Researcher: The target is a DUF29 domain-containing protein from Cyanophyceae, possibly just one domain of it: DLDNLDLDNLIEELESLGRNDLNKVRSLLRQIIIHILLLEYCQEEHDRNYRHWQGEIIAFRDDLNNSLTNTLKNKLVQELAHIYNVAVKVVVQKTGLASNLFPDNCPYSLEQLFDDNWYPQK

The starting design is a 64-residue minibinder: SPTLSELIQIARDFIRQRRRHIAELRAGEQGEAARRQIAKLSYEIRRLEYIVRRFKEMRAKENQ

The two are predicted to dock like this:
């Protein structure tokens, strides 16, 4: 049936666009968390890097906020714990800091992570 | 599985996001990268508009 085949093809096209959108926002949020963790836990060792990391966060937040929909935001709510855990692994690998320095559960809310003006306290 | 009405709403959300992104790119500095991104987003909007039209036609057939 041509109508059923056409429906399946249209749904697949929509789903592919959605998967690309979701993958993009997952990656952007992970990068934001990584750089927030660097700011909070590595700032004393890298005073000049402080500004670099903030600059990257500004750019990542701009891209993320331009890409979000309510549906994507809801999916990120469900995935925050996993994304945080991966971000910690990346930071530990890059810095050599002890993994037990980082909270087991994400200490940041999505509102904080999305907020262009929010950074962790020094 | 989603209904046709739910699929239409998902596609409309994707269109709205892309229109917002194009508006922001047009408000900023115009360069080759911005032009390429606008062209890509515009193409995706045209595909999404076609998808919405087809879903609406199929929904109308179901409601007959």
């Amino acid at each position: 049936d041509l109508d059923n085949l056409d429906l399946d093809n249209l749904i697949e096209e929509l789903e592919s666009l959605g998967r690309n959108d979701l993958n993009k926002v997952r990656s952007l949020l992970r990068q934001i968390i990584i750089h927030i963790l660097l700011l909070e836990y590595c700032q004393e060792e890298h005073d000049r890097n402080y500004r670099h990391w903030q600059g990257e966060i500004i750019a990542f937040r701009d891209d993320l906020n331009n890409s979000l929909t309510n549906t994507l935001k809801n999916k990120l709510v469900q995935e925050l714990a996993h994304i945080y855990n991966v971000a910690v692994k990346v930071v530990v690998q890059k810095t050599g800091l002890a993994s037990n320095l980082f909270p087991d559960n994400c200490p940041y809310s999505l509102e904080q992570l999305f907020d262009d003006n929010w950074y962790p306290q020094k | 599985s989603p209904t046709l009405s739910e699929l239409i709403q998902i596609a409309r959300d994707f269109i709205r996001q892309r229109r917002r992104h194009i508006a922001e790119l047009r408000a900023g500095e115009q360069g080759e990268a911005a032009r390429r991104q606008i062209a890509k987003l515009s193409y995706e909007i045209r595909r999404l508009e076609y998808i919405v039209r087809r879903f609406k036609e199929m929904r109308a057939k179901e409601n007959q």

How does it sit?

Modeller: Every structure and effect here is a computed prediction, not a measurement. Two binder helices lie against a largely helical site. From the first, L7, I10 and F14 cover the target's I11, L14 and G18. From the second, residues including L48, I51, F55 and M58 meet the target's L7, L10, I11, E13 and L17. Binder R18, R47, R54 and K61 form salt bridges with target D21, E13, D6 and D3, respectively.

Researcher: Binder H21 only grazes the target's K24 and N66. What does H21G do?

Modeller: Little change is expected, so the starting design remains the baseline. Glycine makes no lasting contact, and the histidine was probably contributing little.

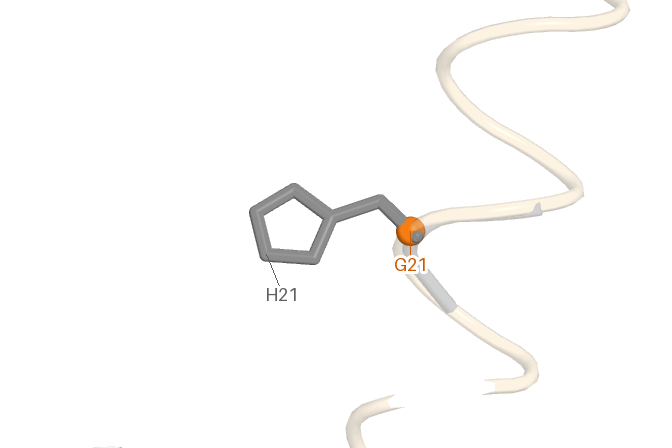
H21G, with the old binder laid onto the new pose, the old side chain gray and the new residue orange; target residues, blue in these close-ups, are too distant to appear. Each close-up shows one of several predicted models, with close polar atoms joined by dashes; some don't hold up in repeat predictions, and the text doesn't count them.

Researcher: And F55I, in the second helix? The phenylalanine rests on the target's L7, L10 and I11.

Modeller: It comes out about even and is not kept. Isoleucine only brushes target L7 and L10, but binder L4 and M58 pick up contacts with those leucines, which may compensate.

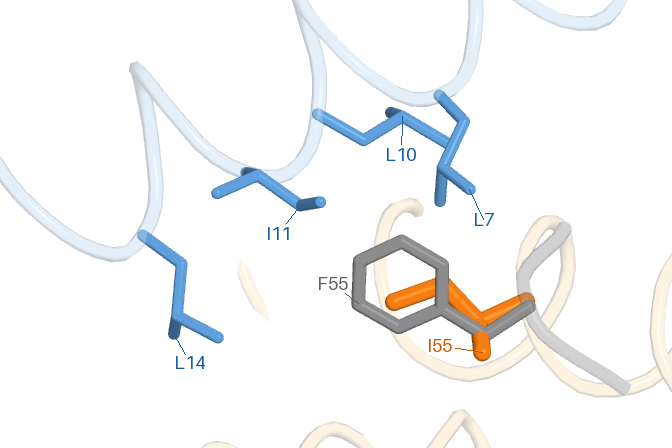
F55I with target L7, L10, I11 and L14.

Researcher: One turn earlier, binder I51 lies against the target's E13. What about I51L?

Modeller: That is expected to help, and it becomes the baseline. Leucine reaches target L10 and L14 as well as E13. Binder F14 gains target T69 and L72, though Y50 and F55 each lose a contact. Branching farther from the backbone probably lets leucine fit this hydrophobic patch more closely.

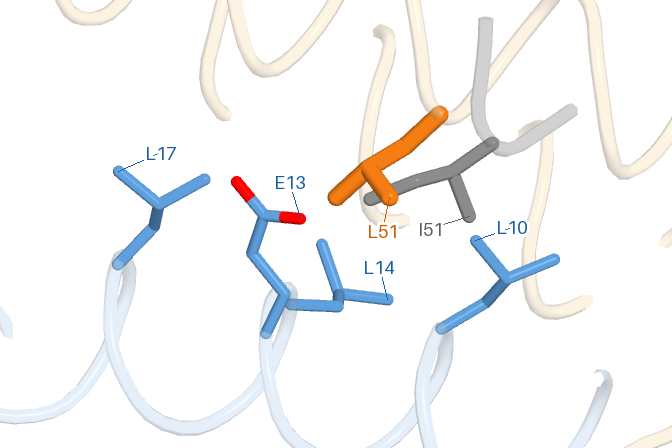
I51L with target L10, E13, L14 and L17.

Researcher: Binder F14 now touches the target's L14, G18, T69 and L72. How does F14L fare?

Modeller: The mutation is expected to hurt. Leucine meets target G18 and D21 but loses L14, T69 and L72. It seems too small to span the space the ring fills.

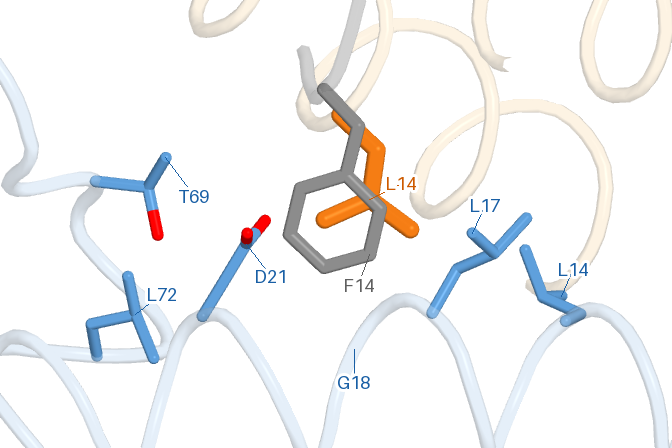
F14L with target L14, L17, G18, D21, T69 and L72.

Researcher: What happens with A11Y? That first-helix alanine is just within reach of the target's L14.

Modeller: It is expected to hurt badly. The variant has no reliable pose, so contacts cannot explain it. One possibility is that a bulky ring has no room there.

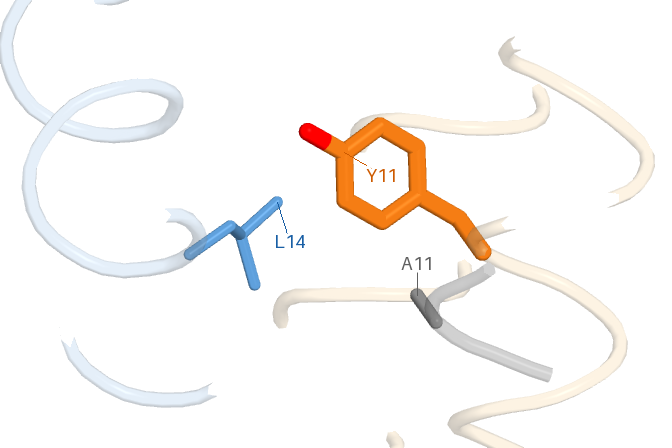
A11Y with target L14.

Researcher: And L7Y, where the binder's leucine leans on the target's I11?

Modeller: This tyrosine is expected to hurt too, though less. It keeps target I11 and adds L14, while binder F55 regains I11. The contacts don't account for the loss, a reminder that touching more need not mean fitting better.

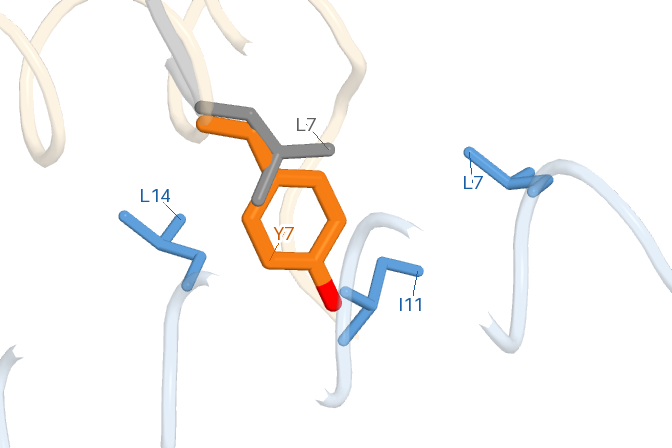
Binder L7Y with target L7, I11 and L14.

Researcher: Binder R18 forms a salt bridge with the target's D21 and a hydrogen bond to its L17 backbone. What does R18A do?

Modeller: Expect it to hurt severely. No dependable pose emerges. Alanine can make neither interaction, which suggests that the arginine anchors the first helix.

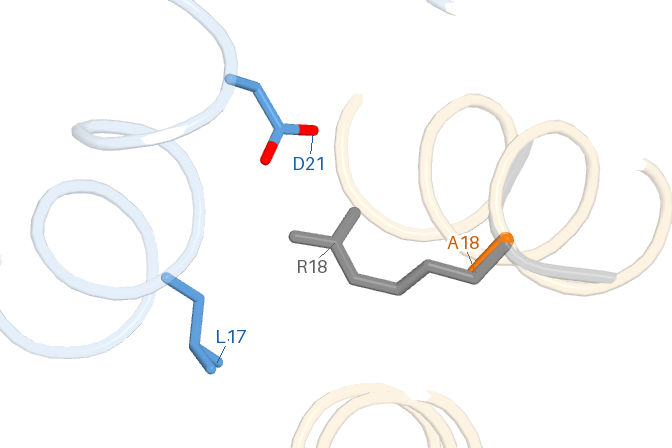
R18A, laid onto the earlier design's pose, with target L17 and D21.

Researcher: What about L51R? The binder's leucine sits among target L10, E13 and L14.

Modeller: It is expected to hurt greatly, again leaving the pose uncertain. Arginine might in principle pair with target E13, but placing a charge between two leucines probably costs much more.

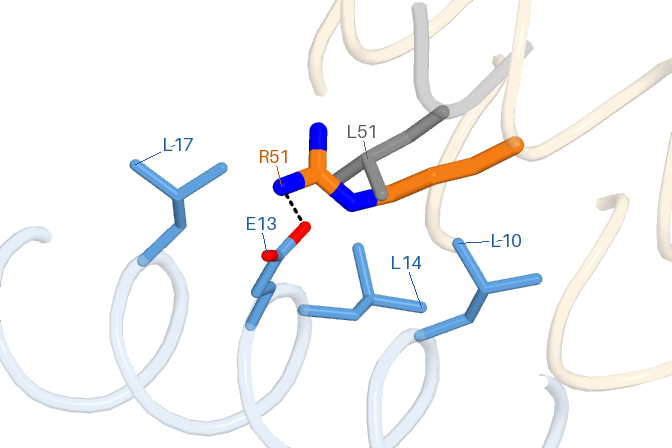
L51R with target L10, E13, L14 and L17.

Researcher: In the first helix, Q17 rests against the target's S67. How does Q17L do?

Modeller: This one is expected to help a great deal, and the baseline becomes I51L/Q17L. The new leucine keeps target S67 and adds the loop residue T69, while binder F14 trades T69 for D21. Leucine may cover threonine's methyl group without burying a polar amide, and it also favors a helix.

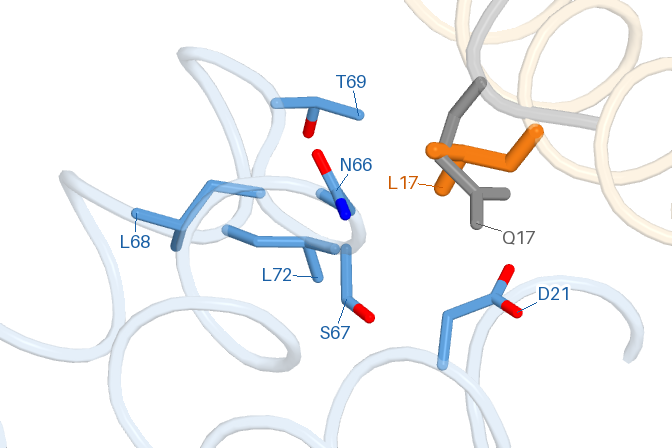
Binder Q17L with target D21, N66, S67, L68, T69 and L72.

Researcher: That leaves binder F14 against target L14, G18, D21 and L72. What of F14K?

Modeller: Lysine is expected to hurt substantially. It keeps target L14 and G18 and forms a salt bridge with D21, but loses L72. The charge pair apparently cannot replace a broad nonpolar face.

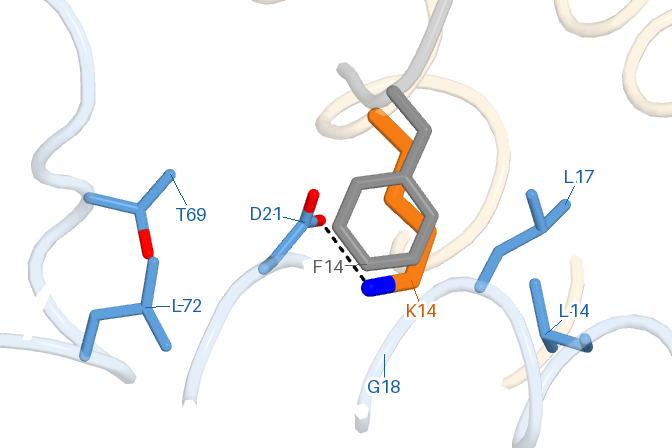
F14K with target L14, L17, G18, D21, T69 and L72.

Researcher: And F14H, replacing the same phenylalanine with another ring?

Modeller: It, too, is expected to hurt heavily. Histidine touches target G18 and hydrogen-bonds to D21, but misses L14 and L72. Leucine, lysine and histidine all lose L72, so phenylalanine's size and hydrophobicity probably both matter.

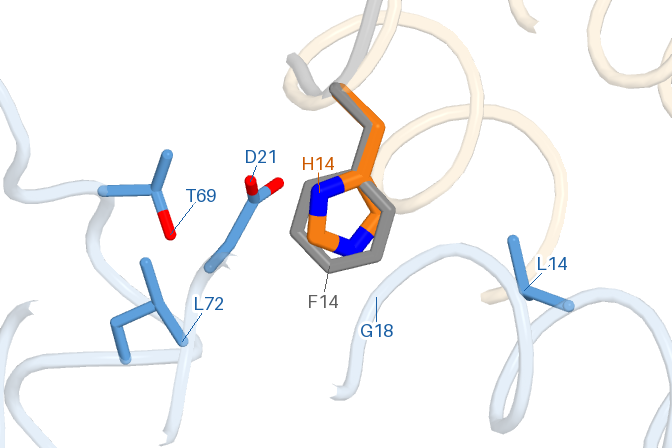
F14H with target L14, G18, D21, T69 and L72.

Researcher: In this baseline, binder F55 covers target L7, L10 and L14. What does F55K do?

Modeller: The prediction is that it hurts a lot. Lysine finds no stable contact, binder L51 loses target L14, and binder F14 loses D21 and L72. A charge facing these leucines seems to unsettle both helices.

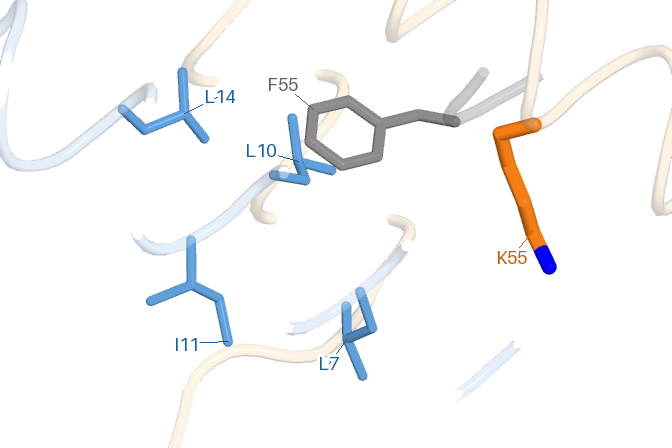
F55K with target L7, L10, I11 and L14.

Researcher: Binder K40, in the second helix, skims the target's N20. What about K40F?

Modeller: It is expected neither to help nor to hurt, and the baseline stands. The ring makes no persistent contact, so it probably has nothing to bury here.

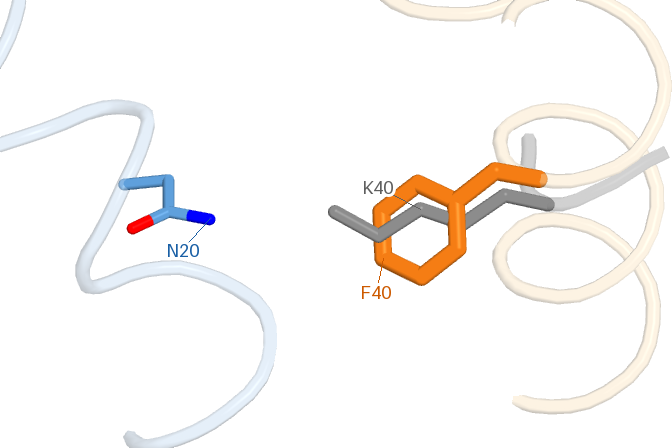
K40F with target N20.

Researcher: A turn along, binder E44 lies on the target's L17. How does E44V fare?

Modeller: Valine is expected to hurt. It hardly reaches that leucine. Although glutamate is charged, its longer carbon chain probably supplies packing that valine cannot.

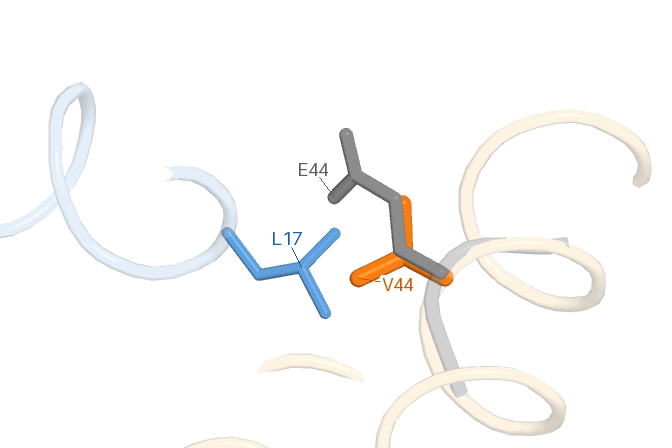
E44V with target L17.

Researcher: And Y50L? The binder's tyrosine now has only a glancing contact with target L10.

Modeller: No real difference is expected, and it is not carried forward. Leucine makes no regular contact, and binder M58 loses target L10. Position 50 appears peripheral.

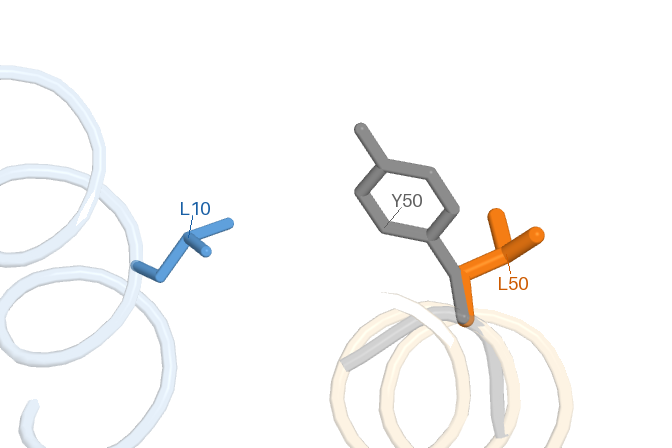
Y50L with target L10.

Researcher: What does F55S do to the binder position over target L7, L10 and L14?

Modeller: It is expected to hurt markedly. Serine just brushes target L10, and binder F14 shifts from D21 to T69. Since isoleucine was tolerated in the starting design while lysine and serine fare poorly here, the position probably needs hydrophobic bulk, though not necessarily a ring.

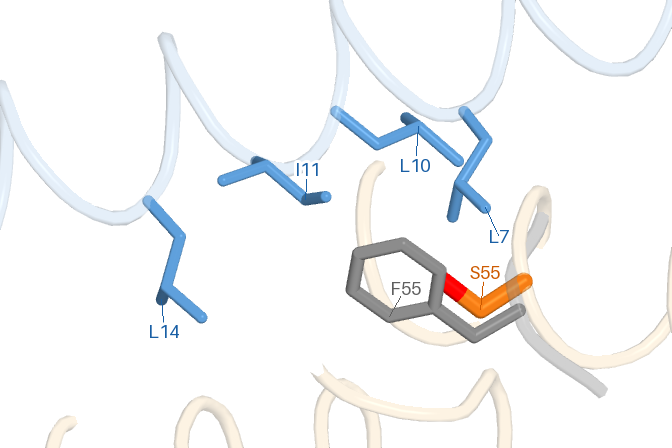
F55S with target L7, L10, I11 and L14.

Researcher: Which design is best overall?

Modeller: I51L/Q17L, which has a confidently modelled interface and is predicted to be far better than the start: SPTLSELIQIARDFIRLRRRHIAELRAGEQGEAARRQIAKLSYEIRRLEYLVRRFKEMRAKENQ

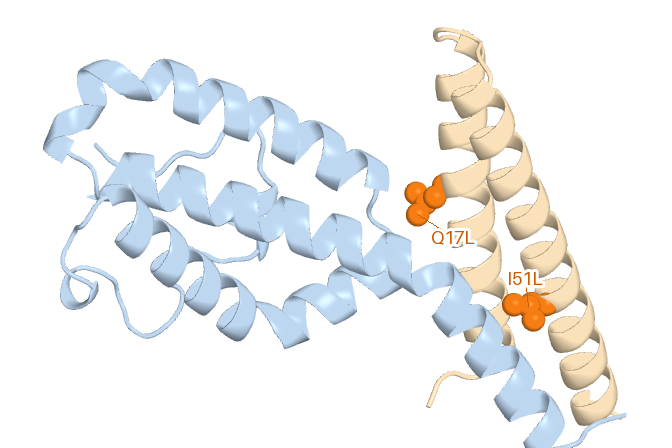
The whole final complex, with the target pale blue, the binder pale orange and the side chains changed from the start as orange spheres.

Researcher: So what does this target want from a binder?

Modeller: The predictions favor close-fitting hydrophobic side chains over the target's L7, L10, I11 and L14, extending toward T69 and L72. On the binder, that means phenylalanine at 14, leucine at 17 and 51, a sizeable nonpolar residue at 55, and leucine over tyrosine at 7. They also favor arginine at 18, paired with target D21, and a side chain at 44 long enough to reach target L17. Binder R47 and R54 keep their salt bridges to target E13 and D6, though neither is tested.

The things to avoid are a bulky ring at binder position 11, a charge at 51, and charged or polar replacements at 14 and 55, even where they offer a new bond. Binder positions 21, 40 and 50 appear indifferent to the mutations tried.